Antibody variants against a phage head-tail connector protein

The target was a phage head-tail connector protein from Lactobacillaceae.

Target sequence: MDELFPAVKTALRLTVPDDDLDNEINDLIQAARMDLHVVGLVSADFSTENAALIKQAIILYTKGNWGYDNPDAPRFLATYEDLKVSLALHSLYDPAGMHNEI

Starting antibody Fv, numbered sequentially along each chain: VH: QVQLVQSGAEVKKPGSSVKVSCKASGGTFSNYPYHWVRQAPGQGLEWMGIIAGGDAFTYYNQRFKGRVTITADESTSTAYMELSSLRSEDTAVYYCARQAQRGKYGGAFDVWGQGTLVTVSS VL: DIVMTQTPLSLSVTPGQPASISCRSSQSAEFYGLPTGLHWYLQKPGQSPQLLIYEASNRFSGVPDRFSGSGSGTDFTLKISRVEAEDVGVYYCMQIGDTTITFGQGTKLEIK

A model of the two together, with the target as the first chain:
Amino acid sequence: MDELFPAVKTALRLTVPDDDLDNEINDLIQAARMDLHVVGLVSADFSTENAALIKQAIILYTKGNWGYDNPDAPRFLATYEDLKVSLALHSLYDPAGMHNEI
Amino acid sequence: QVQLVQSGAEVKKPGSSVKVSCKASGGTFSNYPYHWVRQAPGQGLEWMGIIAGGDAFTYYNQRFKGRVTITADESTSTAYMELSSLRSEDTAVYYCARQAQRGKYGGAFDVWGQGTLVTVSS
Amino acid sequence: DIVMTQTPLSLSVTPGQPASISCRSSQSAEFYGLPTGLHWYLQKPGQSPQLLIYEASNRFSGVPDRFSGSGSGTDFTLKISRVEAEDVGVYYCMQIGDTTITFGQGTKLEIK
């Protein structure tokens, strides 16, 4: 499981253990990390221990993609996209993975 | 030493487009965001947009959305800004600027091109 | 959007005298506990802007120690302890906001 799995599961307000749902959460976290990497905002193996904004972005991405018919998904995904802009403007960018956490 | 060298001055007619180039010398083009900033005669600085991750990410000041396109060619370490549907009020000096990484100079613009005068007149 | 207000818009200073420029923002320059995204630039006559102060108070490489910056939140100040002839130009503050970047209107510094 990703280091963020407990925080994301809490953010989804899920309390019941379920292997299939827990794997889906973990898969969404990995998809968010890859989305941030592909657009050049983080390295693929970027640690979130020192990057609260990346953690927030992954939570928003997961909330926006959670469930079959989520009426709040457009709002979460729009906030995720705005946060990506903020990450870029504040120079949190490390596309080559050459510069670890500041 | 990093330098940003821009293309030469241009004279354009209203309704046309202009594409300004900005070549980065001295290394790792994809590791830095690049910005475009313009300055009308006798006026202040106006941010136009950002390109980051080579060409993976772009975002534009809403004032220019729909008329501004920022692109890059990683193989030549060159950023481009294209402004379409030109008007006389688009007459300005257009600057490219490199954004420092957060841990270096706080994400300030640490390197600027020499500027490109674009004059829009009939 | 963020509104950046510089005061004064123009000042004329006798060489050797101090100068002070204020930059006030409509929105806090704080961003998720990161250092302040407020920077100062000098544009000398006929030249491109150049970085002077970053993160409100840090001098860029090669900037003389007669330049200092201070402030936090919405209120920022650039001071020149003793103005010299090469300090002539237009000073701009710049704030990195949530989804935009905004410059102040500029402050023109002239020598008497």
């Amino acid at each position: 499981m990703d280091e963020l799995f407990p925080a994301v599961k809490t953010a989804l307000r899920l309390t019941v253990p379920d292997d299939d749902l827990d794997n889906e959460i973990n898969d969404l976290i990995q998809a968010a990390r890859m989305d941030l990497h592909v657009v050049g905002l983080v390295s693929a193996d970027f640690s979130t221990e020192n990057a609260a904004l990346i953690k927030q972005a992954i939570i928003l991405y997961t909330k926006g993609n959670w469930g079959y018919d989520n009426p709040d998904a457009p709002r979460f995904l729009a906030t995720y996209e705005d946060l990506k802009v903020s990450l870029a403007l504040h120079s949190l960018y490390d596309p080559a993975g050459m510069h670890n956490e500041i | 030493q990093v330098q940003l060298v821009q293309s030469g001055a241009e004279v354009k007619k209203p309704g046309s487009s202009v594409k300004v180039s900005c070549k980065a010398s001295g290394g790792t083009f994809s590791n830095y965001p690049y910005h475009w900033v313009r300055q009308a005669p006798g006026q202040g600085l106006e941010w136009m947009g950002i390109i980051a991750g080579g060409d993976a990410f772009t975002y534009y000041n809403q004032r220019f959305k729909g008329r501004v396109t920022i692109t890059a060619d990683e193989s030549t370490s060159t950023a481009y800004m294209e402004l379409s549907s030109l008007r006389s009020e688009d007459t300005a000096v257009y600057y490219c600027a490199r954004q420092a990484q957060r841990g270096k100079y706080g994400g300030a613009f640490d390197v600027w091109g020499q500027g490109t005068l674009v004059t829009v007149s009939s | 959007d963020i509104v950046m207000t510089q005061t004064p818009l123009s000042l004329s200073v006798t060489p050797g005298q101090p100068a002070s420029i204020s930059c006030r923002s409509s929105q806090s320059a704080e961003f998720y506990g990161l250092p302040t995204g407020l920077h100062w630039y000098l544009q000398k006559p006929g030249q491109s802007p150049q970085l002077l102060i970053y993160e409100a108070s840090n001098r860029f490489s090669g900037v003389p120690d007669r330049f200092s910056g201070s402030g936090s939140g919405t209120d920022f100040t650039l001071k020149i302890s003793r103005v010299e002839a090469e300090d002539v130009g237009v000073y701009y503050c710049m704030q990195i906001g949530d989804t935009t970047i905004t410059f102040g209107q500029g402050t023109k510094l002239e020598i008497k």

All structures here were computed, and the binding outcomes were predicted from them rather than measured.

The first candidate changed VL aspartate 98 to glutamate, at a position whose backbone hydrogen-bonded to target Ser86. The predicted interaction with the target was essentially unaffected. Glutamate kept that bond, probably because a backbone contact depends little on side-chain length. The starting antibody remained the working design.

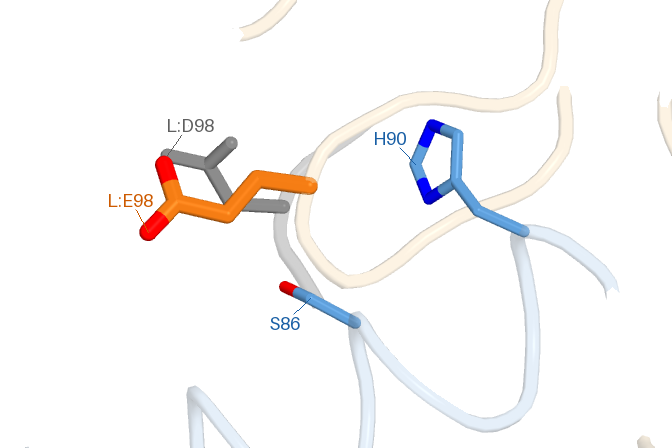
VL aspartate 98 to glutamate beside target Ser86 and His90, with the old side chain gray, the new one orange and target residues blue. Here and below, any dashes link polar atoms that lie close in one sampled model; some don't hold up in repeat predictions, and the text doesn't count them.

Next came VH serine 30 to threonine. The serine's backbone bonded to target Tyr93. The computed verdict was unchanged binding. Threonine only grazed Tyr93, suggesting that the bond contributed little, and the swap was left behind.

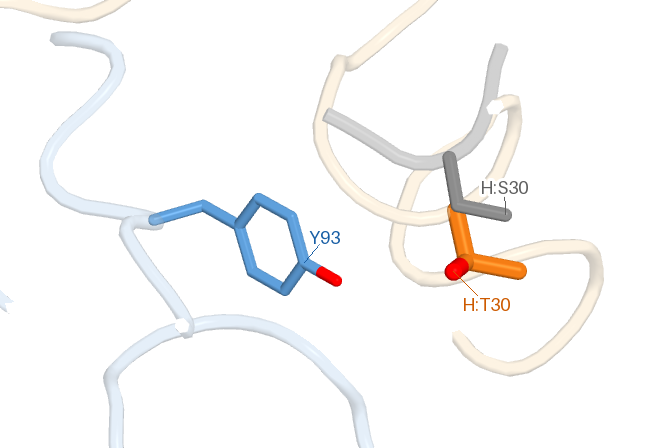
VH serine 30 to threonine beside target Tyr93.

VH glycine 53 to alanine altered a CDR-H2 residue that brushed target Gly40 and Tyr93. Predicted affinity stayed about level with the working design. Alanine rested against Tyr93 and bonded to it through its backbone, but these contacts brought no evident advantage, so glycine stayed.

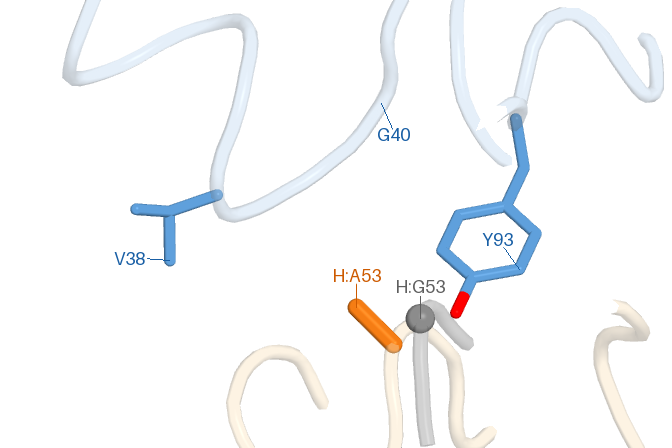
VH glycine 53 to alanine near target Val38, Gly40 and Tyr93.

In CDR-L1, VL tyrosine 32 to valine replaced a ring lying against target Leu53. Introducing valine left the modelled affinity much the same. Valine hardly reached Leu53, but VL Leu34 picked up contacts with target Leu53 and His90, perhaps compensating. The swap was not kept.

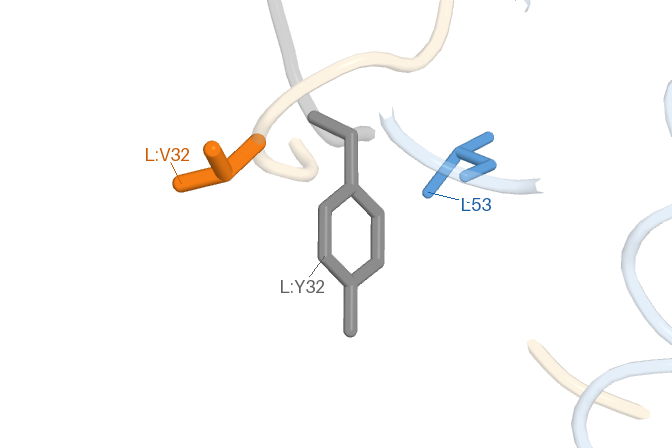
VL tyrosine 32 to valine beside target Leu53.

The next candidate paired VH alanine 56 to threonine with VH glycine 103 to leucine. The alanine touched target Val39, while the glycine had no steady partner. Per the model, the pair probably did not alter affinity. Threonine added a hydrogen bond to the Val39 backbone and leucine reached target His99, but VH Pro33 lost its packing against target Tyr93. Gains and losses may have cancelled, and neither swap was retained.

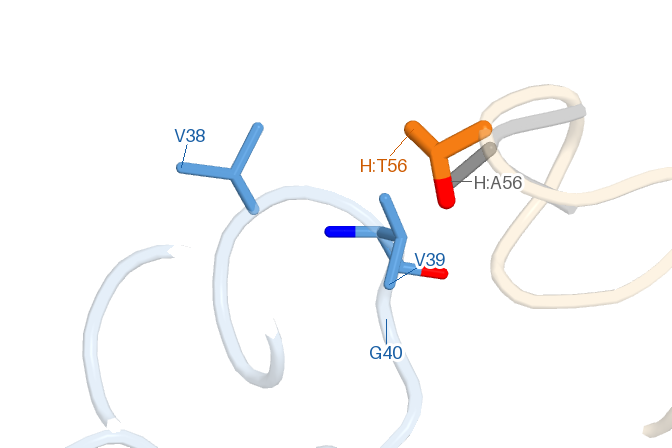
VH alanine 56 to threonine near target Val38, Val39 and Gly40.

Then came VH proline 33 to tyrosine, in CDR-H1, where the proline leaned on target Tyr93. According to the structural model, this greatly increased binding, and the candidate became the working design. The antibody shifted, with the tyrosine lying against target Ala88 and hydrogen-bonding to the backbone of target Val39. VH Gln99 moved its bond from the backbone of target Leu89 to that of Ala88, and VH Arg102 gained one to the backbone of target Leu87. A rigid ring tipped with a hydroxyl can both pack and reach a distant backbone, which plausibly anchored the new pose.

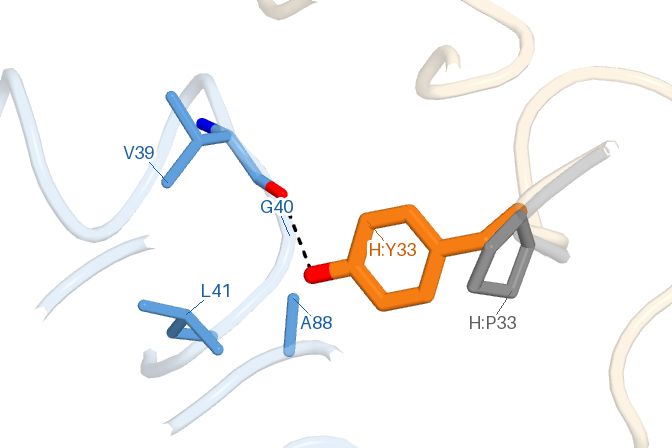
VH proline 33 to tyrosine near target Val39, Gly40, Leu41 and Ala88, with the old binder laid onto the new pose.

VH tyrosine 33 to asparagine was combined with VH lysine 104 to arginine. The tyrosine spanned target Val39 and Ala88, and the lysine grazed target Ser91. The predicted interaction suffered badly. In a shifted pose, asparagine bonded to target Ala88 and Tyr93, and arginine touched target Glu101. The link to Val39 was gone, perhaps because asparagine was too short, although the two swaps were not tested separately.

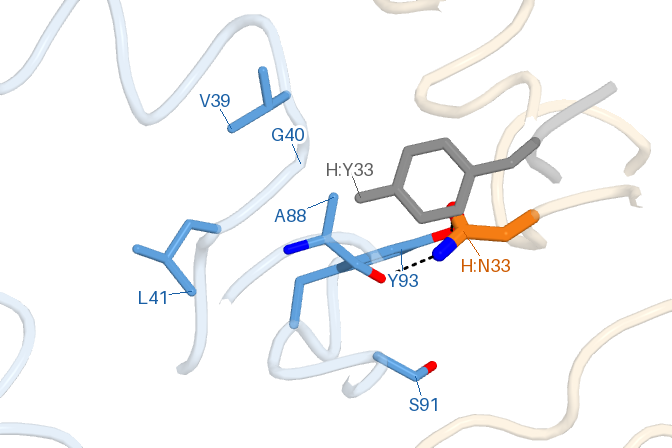
VH tyrosine 33 to asparagine near target Val39, Ala88, Ser91 and Tyr93.

Another candidate joined VH tyrosine 33 to arginine with VL leucine 34 to glycine, replacing the same tyrosine and a leucine that touched target Tyr93. The model's verdict was sharply reduced binding. The pose moved, and arginine bonded to the backbones of target Gly40 and Ala88 and formed a salt bridge with target Asp94. Glycine made no lasting contact. The new polar contacts apparently could not make up for losing the ring, the leucine or both.

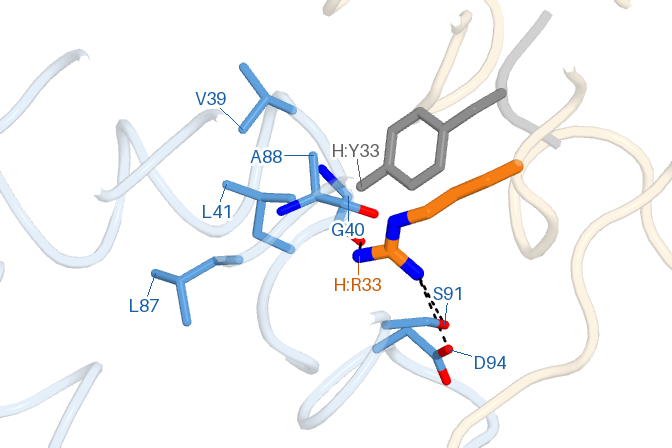
VH tyrosine 33 to arginine near target Val39, Gly40, Ala88 and Asp94.

VH arginine 102 to threonine came with VL phenylalanine 31 to glutamine. The arginine bonded to the target backbone at Leu87, His90 and Tyr93, while the phenylalanine lay against target Leu53, Ser86, His90 and Tyr93. Expected affinity stayed roughly level with the working design, which was kept. Threonine touched target Pro95 and His99, and glutamine found no steady partner. As the antibody resettled, VL Leu34 and Pro35 met target His90, possibly offsetting the losses.

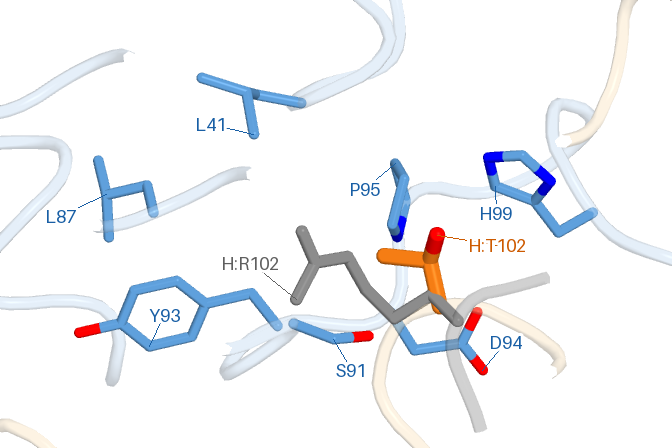
VH arginine 102 to threonine near target Leu87, Tyr93, Pro95 and His99.

Next were VH glycine 107 to lysine and VL tyrosine 32 to asparagine. The glycine skimmed target Ser91, and the tyrosine rested on target Leu53. Introducing the pair greatly decreased predicted affinity. Asparagine still touched Leu53. Lysine bonded to the backbones of target Leu87 and His90, while VH Arg102 lost its Leu87 bond and Ser91 packing. The lysine may have crowded CDR-H3, though its effect was not isolated.

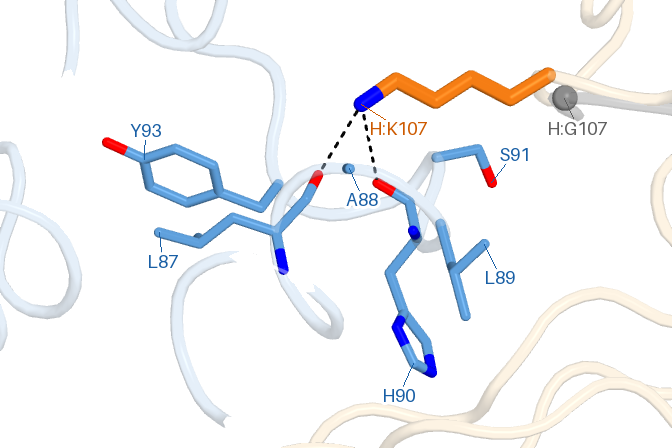
VH glycine 107 to lysine near target Leu87, His90 and Ser91.

VH arginine 102 to tryptophan was then paired with VH glycine 107 to asparagine. Both old residues lay by target Ser91, with the arginine also bonding to the surrounding backbone. Per the model, this probably lowered affinity a great deal. Tryptophan lay against target Asp94 and Pro95 and bonded to Ser91 through its backbone, while asparagine bonded to the backbones of target Leu89 and His90. Filling the space at VH 107 was again a plausible cause, but so was the tryptophan's bulk.

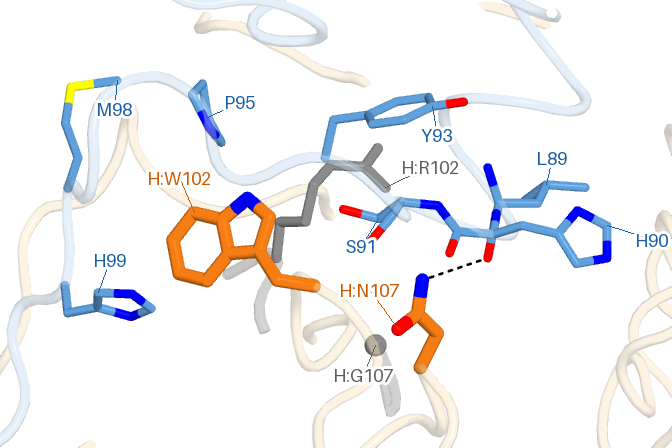
VH arginine 102 to tryptophan and VH glycine 107 to asparagine near target Leu89, His90, Ser91 and Pro95.

VH glycine 103 to threonine was tried alone. In the working design, this glycine's backbone bonded to target Ser91. According to the structural model, the swap decreased binding. Threonine held no stable contact, the pose shifted, and the bonds from VH Arg102 to target Leu87 and from VL Gly97 to target His90 disappeared. Since leucine had been tolerated here in an earlier pair, glycine's flexibility may have mattered only in the pose adopted with VH Tyr33.

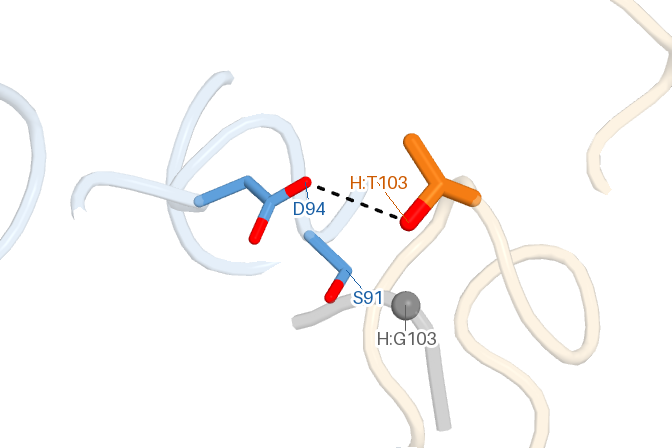
VH glycine 103 to threonine near target Ser91 and Asp94.

The following candidate combined VH glycine 54 to asparagine with VL aspartate 98 to threonine. The glycine had no regular partner, and the aspartate's backbone bonded to target Ser86. The predicted interaction benefited, and both swaps entered the working design. Asparagine hydrogen-bonded to the backbone of target Val38, threonine preserved the Ser86 bond, and VL Thr36 gained contact with target Leu92. The Val38 bond offered a plausible explanation, but neither swap could be credited alone.

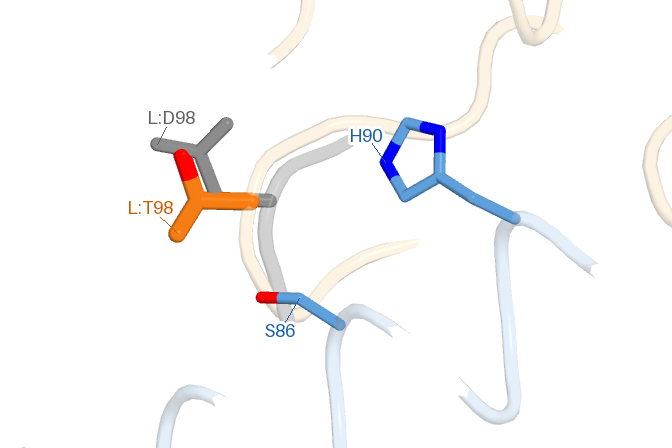
VL aspartate 98 to threonine beside target Ser86 and His90.

VH tyrosine 32 to histidine accompanied VL isoleucine 101 to valine. This tyrosine had no steady target contact, while the isoleucine pressed against target Leu89. The computed verdict was reduced binding. Histidine also lacked a partner, and valine still touched Leu89, but VH Ile50 lost contact with Leu89 and VH Phe57 with target Ala88. Hydrophobic packing may have loosened, though the contacts did not reveal which swap was responsible.

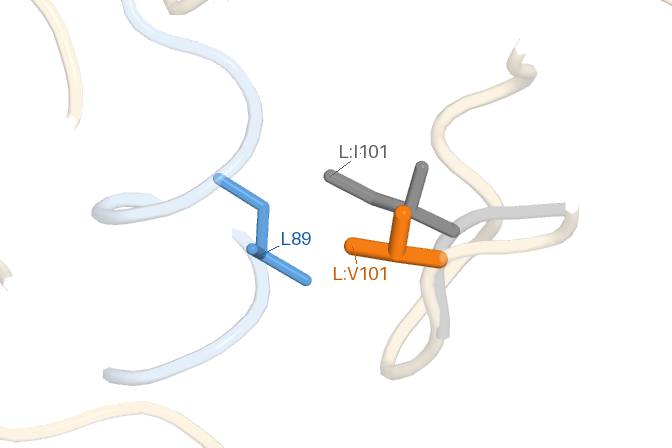
VL isoleucine 101 to valine beside target Leu89.

VH tyrosine 33 to proline was combined with VL threonine 36 to isoleucine. The tyrosine linked target Val39 and Ala88, and the threonine touched target Leu92. Predicted affinity sank far below the working design. Proline merely brushed target Ser91, and isoleucine had no settled contact. As the pose shifted, VH Asn54 and Ala56 let go of target Val38, and VH Phe57 of Val39. This fitted the idea of the tyrosine as an anchor, although the VL swap may have contributed.

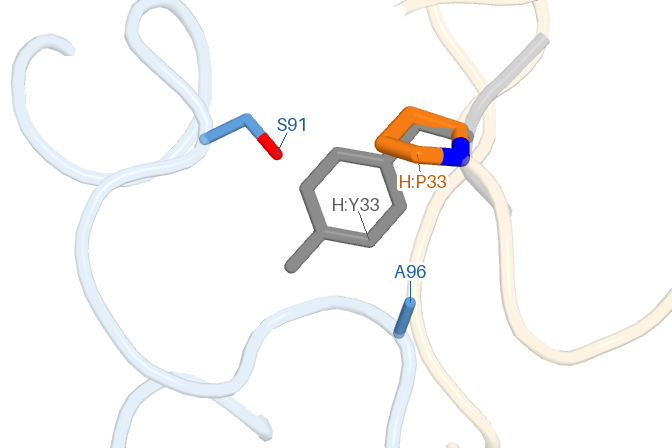
VH tyrosine 33 to proline near target Ser91 and Ala96, with the old binder laid onto the new pose.

The best design overall therefore carried VH proline 33 to tyrosine, VH glycine 54 to asparagine and VL aspartate 98 to threonine. It was predicted to bind far better than the start, with a confidently modelled interface.

Its sequence: VH: QVQLVQSGAEVKKPGSSVKVSCKASGGTFSNYYYHWVRQAPGQGLEWMGIIAGNDAFTYYNQRFKGRVTITADESTSTAYMELSSLRSEDTAVYYCARQAQRGKYGGAFDVWGQGTLVTVSS VL: DIVMTQTPLSLSVTPGQPASISCRSSQSAEFYGLPTGLHWYLQKPGQSPQLLIYEASNRFSGVPDRFSGSGSGTDFTLKISRVEAEDVGVYYCMQIGTTTITFGQGTKLEIK

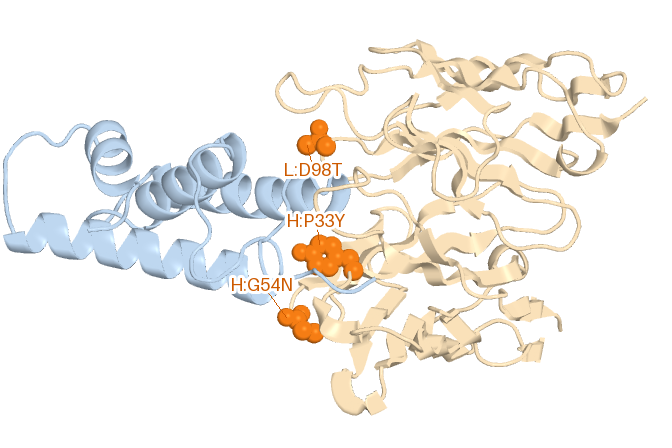
The final complex, with the target pale blue, the binder pale orange and side chains that differ from the start as orange spheres.

Above all, the predictions favored tyrosine at VH 33, joining target Ala88 to the Val39 backbone. They also favored asparagine at VH 54, reaching the backbone of target Val38, in combination with threonine at VL 98. Hydrophobic and aromatic side chains covered the target helix at Val85, Ala88 and Leu89: VH Trp47, Ile50, Phe57 and Tyr59, with VL Ile96 and Ile101. Polar VH Gln99 and Arg102 bonded to that helix's backbone, although the arginine was replaceable in one pairing.

The predictions argued for keeping glycine at VH 103 in this pose. With the caution that paired swaps require, they also argued against proline, asparagine or arginine at VH 33, larger residues at VH 107 and a shorter one at VL 101. Extra hydrogen bonds, and even a salt bridge, did not reliably improve predicted binding. The favored designs held the target's Val38 and Val39 patch and its Ala88 helix at the same time.